Mutations in a minibinder designed against a bacterial DUF2004 protein

The target was a bacterial DUF2004 domain-containing protein, represented by a sequence that may cover only one domain: MNLKSNNYPTIEYEKGEEIFLSPEEINSSFYFDVEEELTSNDEAMAIVASMIDEVDTLVEAAKDFLKNTLSNEENEYYGTVAYFMEFHRDEMDADTVLELFPSSNVDTITFIEMVDFLKMIRFGSLIDNKTNQQAFIMDLSFNPELTDELMVIYFNLEKQVFYVTHES

The site lay mainly on β-strands and nearby loops, where aromatic and aliphatic side chains sat among many acidic ones. The starting binder was a helical miniprotein of 88 residues: MRELMKEVVKYKKELAKGGMRRTKIFIAADSLARFVEEKGLEGKIKDEEEYRRAAKRFVELLKERAGEGLSKALEEILREIEEELLRR

A model of the two together, with the target as the first chain:
């Protein structure tokens, strides 16, 4: 079957089989994956097609969410997001930091400014274990060649961020 | 090398139980496939049995290095896979 996507119409899948595609396979900058439970469901796959067509908007929404998180130390995700930024700016070796943030004054770059350097390297859909509902997941990295650390963003079907975590 | 990637991804639940995240599994599988192509080693993995054997060995090596950063682990694992393939 073909994904009924305007921007990714050549993506093929079999019902009941997971989707797992590399950036090269879909001519993108990100890995794309969908759980097998969702590929069996035509309504779920229509939502997948709609969401991937808007993925650039979702990236900007994720970045806005992270900046807002970093602007408010009372935010429940502040510690998680701030540590992720601290790791990449203050704990990695100096040569790596310069490579991650090449056009910046790395001595003074703020955590909020760092958010703009994040790149989406994975976009996918799954059944969220907490809500038992279809959700979307986005992995952001400063550079997957230089760091194994990922900022992971979950979206509901209304395109709202509802969970953020740091994964190694 | 799509088939080699598929064989690795069959171990995703096993790797996940060892703490390896789904994106990392995809990166690892893709890295193996690209490495084999870049080194011109496709001739050493010619059929479905060879894909399964290579994937199983790769997964074993990933598990042995659980807890290491994936980038460092892959550098060493891929070198070992290359050596094993060249001996065949």
């Amino acid at each position: 079957m073909n994904l009924k996507s305007n921007n990714y119409p050549t993506i093929e899948y079999e019902k009941g089989e997971e989707i797992f595609l590399s950036p090269e396979e879909i001519n993108s900058s990100f890995y794309f994956d969908v759980e097998e439970e969702l590929t069996s469901n035509d309504e779920a796959m229509a939502i997948v097609a709609s969401m991937i067509d808007e993925v650039d908007t979702l990236v900007e929404a994720a970045k806005d969410f992270l900046k807002n998180t970093l602007s408010n130390e009372e935010n429940e995700y502040y510690g998680t997001v701030a540590y992720f930024m601290e790791f990449h700016r203050d704990e990695m070796d100096a040569d790596t930091v310069l490579e991650l943030f090449p056009s910046s004054n790395v001595d003074t770059i703020t955590f909020i400014e760092m958010v703009d350097f994040l790149k989406m390297i994975r976009f996918g859909s799954l059944i969220d274990n907490k809500t038992n509902q279809q959700a979307f997941i986005m992995d952001l990295s400063f550079n997957p060649e230089l760091t194994d650390e990922l900022m992971v963003i979950y979206f509901n079907l209304e395109k709202q961020v509802f969970y953020v975590t740091h994964e190694s | 090398m799509r088939e080699l990637m598929k064989e690795v991804v069959k171990y995703k639940k096993e790797l996940a139980k060892g703490g390896m995240r789904r994106t990392k599994i995809f990166i690892a599988a893709d890295s193996l496939a690209r490495f084999v192509e870049e080194k011109g080693l496709e001739g050493k993995i010619k059929d479905e049995e060879e894909y399964r054997r290579a994937a199983k060995r790769f997964v074993e090596l990933l598990k042995e290095r659980a807890g290491e950063g994936l980038s460092k682990a892959l550098e060493e694992i891929l070198r070992e896979i290359e050596e094993e393939l060249l001996r065949r």

Each trial mutated the current lead, the best binder up to that point. All structures and outcomes reflect a computational view of the interface, not laboratory measurements.

Trial 1. L70G removed the side chain of Leu70 in helix 4, whose backbone hydrogen-bonded to target Asp148. The variant ranked lower. Gly70 kept that bond, so the cost may have come from glycine's tendency to destabilize helices.

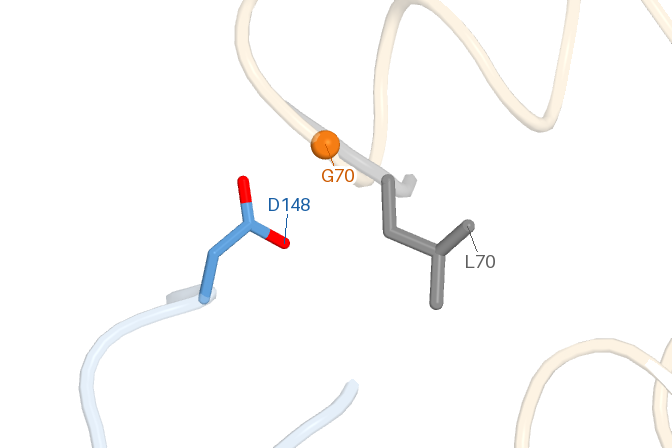
L70G beside target Asp148, with the old side chain in gray, the new residue in orange and the target in blue. Here and below, any dashes link polar atoms that lie close in one sampled model; the text goes by what most predictions agree on, which may be fewer bonds.

Trial 2. R21E reversed the charge of loop residue Arg21, which formed a salt bridge with target Glu167. Predicted binding was weaker. Glu21 paired with target Arg122 but also sat near target Asp139, and that repulsion, together with the lost bridge, probably outweighed the new pairing.

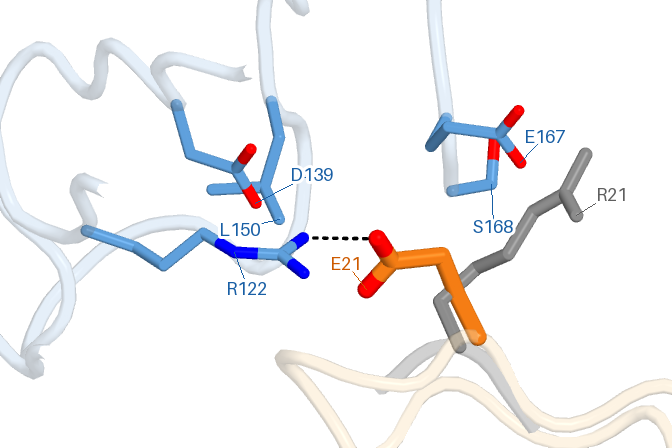
R21E near target Arg122, Asp139 and Glu167.

Trial 3. R2Y replaced Arg2 in helix 1, which lay against target Phe20 and Glu25, hydrogen-bonding to the backbone of the former and forming a salt bridge with the latter. The result was a large predicted loss. Tyr2 merely rested against Glu25, suggesting that arginine's polar interactions mattered more than its bulk.

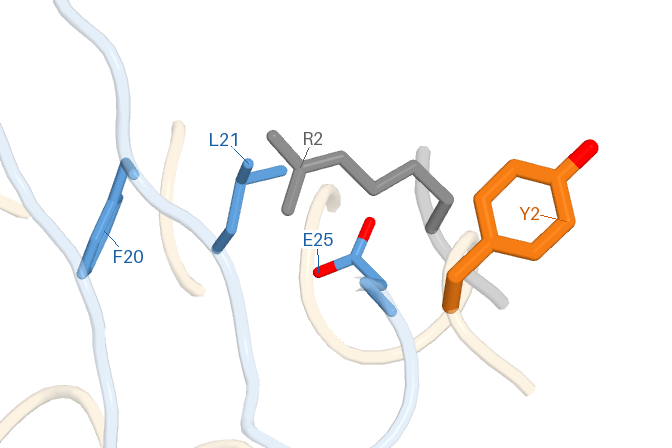
R2Y with target Phe20, Leu21 and Glu25.

Trial 4. R21H exchanged Arg21, the salt-bridge partner of target Glu167, for histidine. Predicted affinity increased, and the variant became the current lead. His21 still touched Glu167 and added a hydrogen bond to target Asp139, while binder Arg22 paired with target Glu35 and binder Lys24 bonded to the backbone of target Ser168. A compact, largely neutral ring may suit this patch of mixed charges better than either arginine or glutamate.

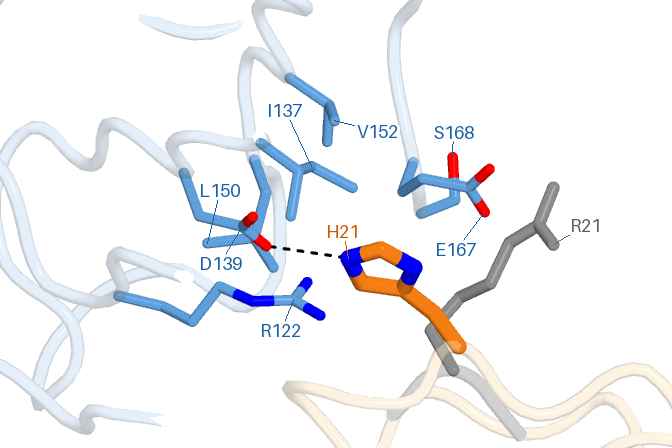
R21H among target Arg122, Asp139, Val152 and Glu167.

Trial 5. H21R, D30E and G43E were combined. His21 had hydrogen-bonded to target Asp139 and Asp30 in helix 2 to target Tyr31, while loop residue Gly43 had no stable contact. The set was strongly disfavored by the calculation. Arg21 traded the Asp139 bond for its earlier salt bridge, Glu30 held on to Tyr31, and Glu43 stayed off the interface. Undoing R21H probably contributed, although the effects could not be separated.

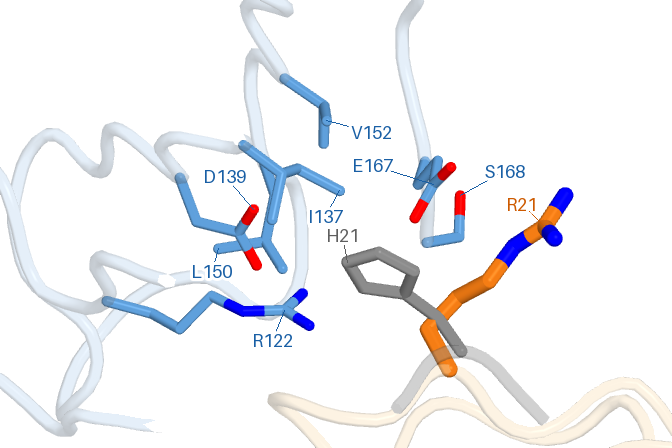
H21R with target Asp139, Val152 and Glu167.

Trial 6. R22P placed proline at the start of helix 2, where Arg22 formed a salt bridge with target Glu35. The ranking was essentially unchanged, and the current lead was retained. Pro22 leaned on target Arg122 and new packing appeared elsewhere, but binder Arg2 and Thr23 lost hydrogen bonds to the target. These gains and losses may have cancelled.

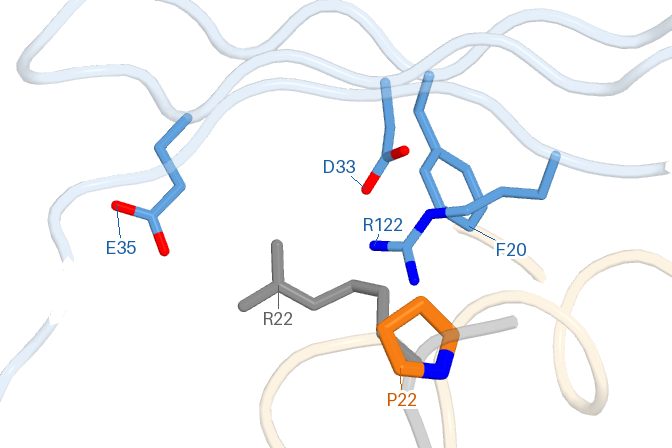
R22P near target Asp33, Glu35 and Arg122.

Trial 7. E37R reversed the charge of Glu37 in helix 2, which had no lasting contact with the target. The calculation favored the mutation, and it was carried forward alongside R21H. Arg37 formed a salt bridge with target Glu24, plausibly turning an unhelpful negative charge near an acidic surface into an attraction.

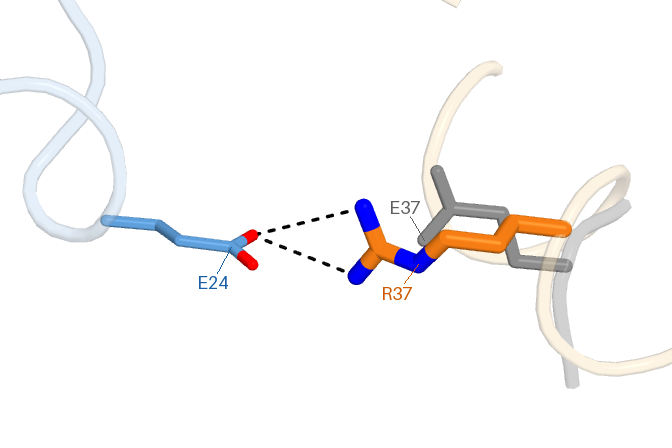
E37R and target Glu24.

Trial 8. L61I altered Leu61 in helix 3, away from the interface. Predicted affinity decreased. Ile61 was also remote from the target, and the contacts did not explain the result, though a β-branched side chain may fit the helix less well.

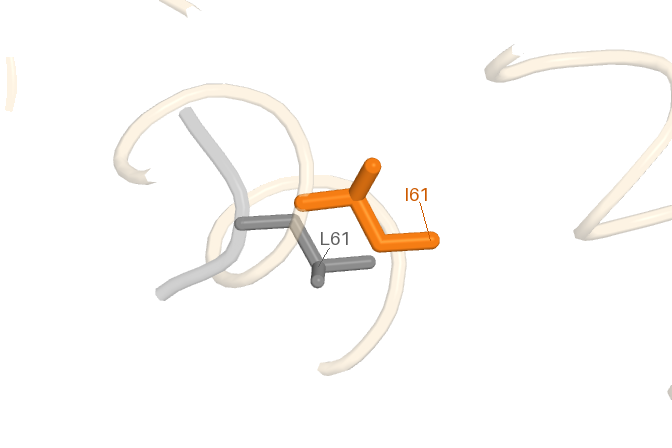
L61I, with no target residue close enough to be drawn.

Trial 9. M20I changed loop residue Met20, which lacked a consistent target partner. This design ranked below the current lead. Ile20 found no partner either, and although binder Lys24 gained packing against target Asp148 and Ser168, the contacts offered no clear cause.

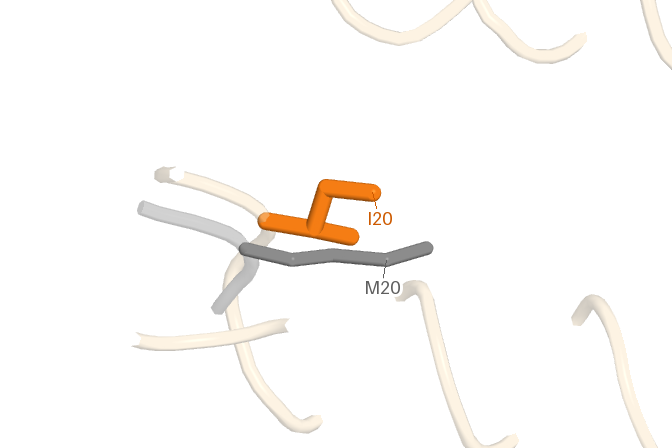
M20I, with no target residue within drawing range.

Trial 10. T23R, F26W and S71N were introduced together. In helix 2, Thr23 had hydrogen-bonded to target Arg122 and Asp139, and Phe26 had nestled against target Phe20, Tyr31 and Asp33. Ser71 in helix 4 had hydrogen-bonded to target Asp148. Predicted binding was far weaker, and the binder could no longer be placed reliably. Larger side chains may have overcrowded the center of the interface, but no single mutation could be blamed.

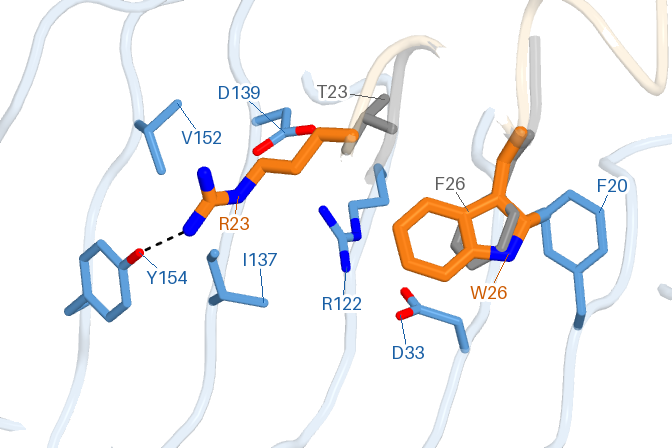
T23R and F26W with target Phe20, Asp33, Arg122 and Asp139.

Trial 11. R2M substituted methionine for Arg2, which engaged target Glu25 and the backbone of target Phe20. A predicted loss followed. Met2 touched Glu25 but, like tyrosine, reproduced neither the salt bridge nor the hydrogen bond, again pointing to a role for arginine's charged tip.

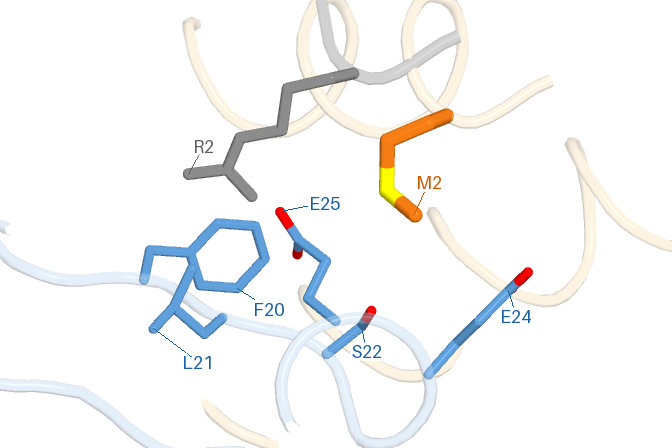
R2M beside target Phe20, Ser22 and Glu25.

Trial 12. D30Y put an aromatic ring in place of Asp30, which touched and hydrogen-bonded to target Tyr31. The mutation was disfavored by the calculation. Tyr30 lay against target Ser22 and Tyr31 and hydrogen-bonded to target Glu24 instead, which apparently did not make up for the original bond.

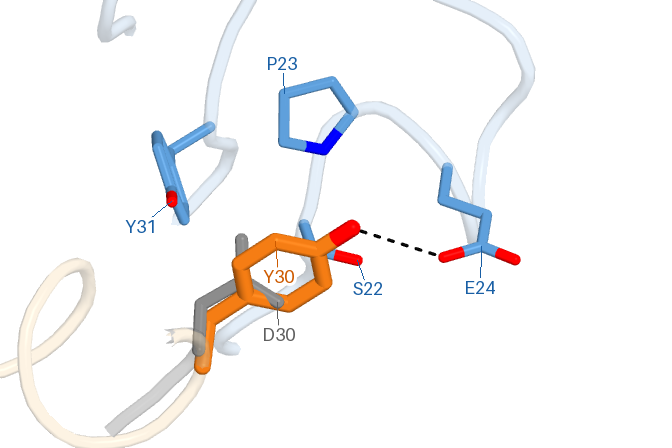
D30Y near target Ser22, Glu24 and Tyr31.

Trial 13. K12Y, R22K and I27E spanned helices 1 and 2. Lys12 had formed salt bridges with target Glu18 and Glu36, Arg22 had paired with target Asp33 and Glu35, and Ile27 had rested on target Tyr31. The combination ranked lower. Tyr12 made no stable contact, Lys22 paired with target Glu18 and Asp33, and Glu27 remained against Tyr31. The lost Lys12 bridges and a carboxylate against an aromatic ring were both plausible costs.

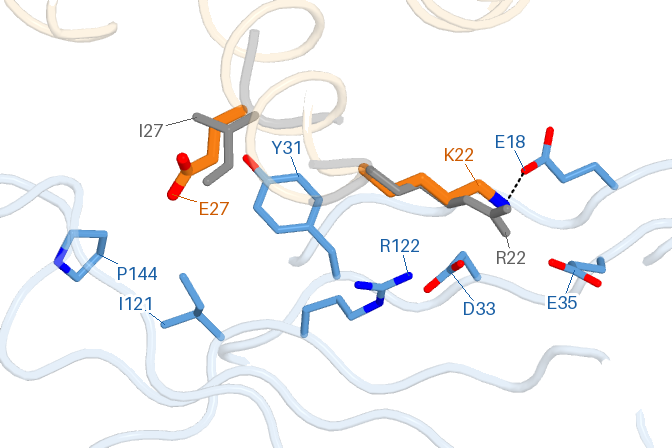
R22K and I27E with target Glu18, Tyr31, Asp33 and Glu35.

Trial 14. R37Y replaced Arg37, the salt-bridge partner of target Glu24. Predicted affinity decreased sharply. Tyr37 did not engage the target, binder Asp30 now sat near the like-charged Glu24, and helix 1 lost contacts with target Phe20 and Glu25. A positive charge here may have helped seat this whole side of the binder.

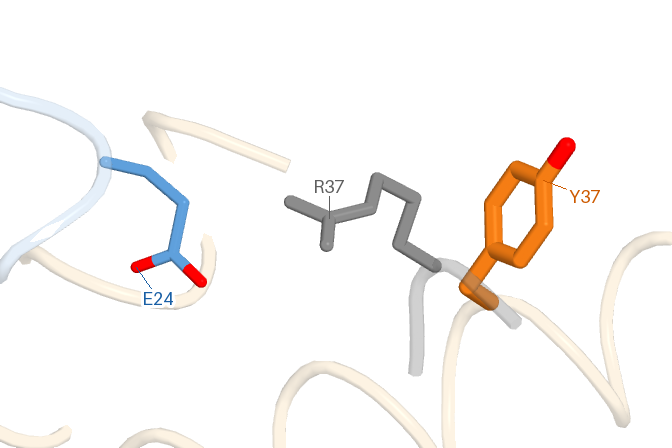
R37Y and target Glu24.

Trial 15. R2W, K24Y and L70N were tested as a set. Arg2 had engaged target Phe20 and Glu25, Lys24 in helix 2 had hydrogen-bonded to the backbone of target Asp148 and Ser168, and the Leu70 backbone had bonded to Asp148. The variant ranked far lower. Trp2 lost hold of the target, Asn70 only grazed Asp148, and Tyr24 bonded to the backbone of target Thr147 and Asp148. Binder His21 also lost its bond to target Asp139. Given the single mutations at position 2, removing Arg2 was probably part of the cause.

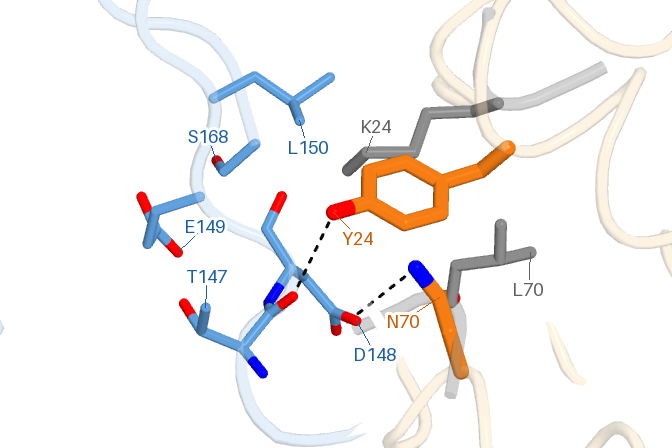
K24Y and L70N near target Thr147, Asp148, Leu150 and Ser168.

Trial 16. R22P, V59A and E68Q were made together. Arg22 had paired with target Asp33 and Glu35 while lying near the like-charged target Arg122. Binder Val59 in helix 3 and Glu68 in a loop had no persistent target contacts. Predicted binding was stronger, and all three mutations were kept. Pro22 just brushed Arg122, and Ala59 and Gln68 stayed off the interface. Binder Phe26 gained packing against Arg122, and binder Lys13 took over from Lys12 in pairing with target Glu36. Relief of charge repulsion may have helped, but R22P alone had been neutral in an earlier lead, so the source of the gain remained unresolved.

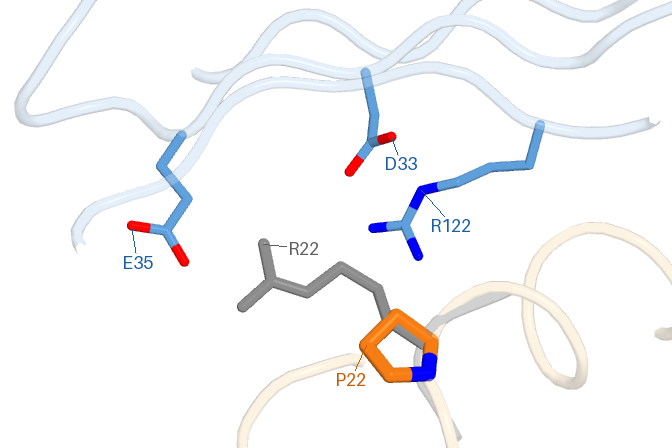
R22P with target Asp33, Glu35 and Arg122.

The best design overall came from trial 16 and carried R21H, R22P, E37R, V59A and E68Q. It ranked far higher than the starting binder, and its interface was predicted with confidence.

Final sequence: MRELMKEVVKYKKELAKGGMHPTKIFIAADSLARFVREKGLEGKIKDEEEYRRAAKRFAELLKERAGQGLSKALEEILREIEEELLRR

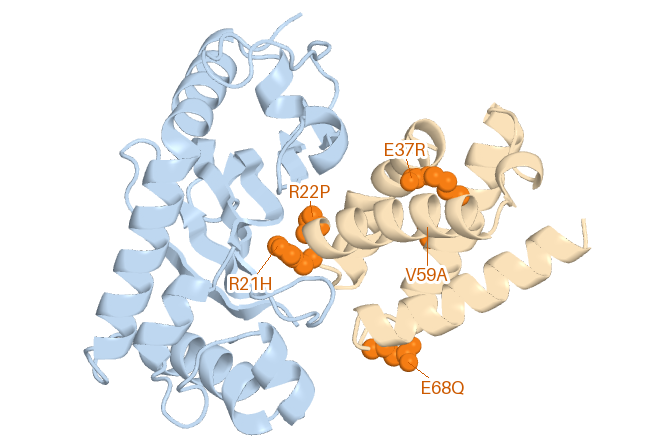
The final complex, with the target in pale blue, the binder in pale orange and side chains that differ from the start as orange spheres.

Overall, the predictions favored a binder with a closely fitted center and positive charges around it. In the final model, binder Val9, Phe26 and Ile27 supplied hydrophobic cover for target Phe20 and Tyr31, and the short Asp30 side chain hydrogen-bonded to Tyr31. The binder's compact polar residues His21 and Thr23 engaged target Asp139, with Thr23 also bonding to target Arg122, while binder Lys24, Leu70 and Ser71 held the target loop at Asp148. Arginine was favored at binder position 2, opposite target Glu25, and at position 37, although the latter's bridge to target Glu24 was not among the final model's stable contacts. Binder Lys12 and Lys13 paired with target Glu18 and Glu36, whereas position 22 needed no charge and accepted proline.

The predictions argued against uncharged replacements for Arg2, glutamate at position 21, tyrosine at 30 or 37, and glycine at 70. Enlarging positions 23 and 26 also appeared risky, though it was tested only in combination. Even isoleucine at position 20 or 61 was disfavored, so positions without target contacts could not be assumed free to vary.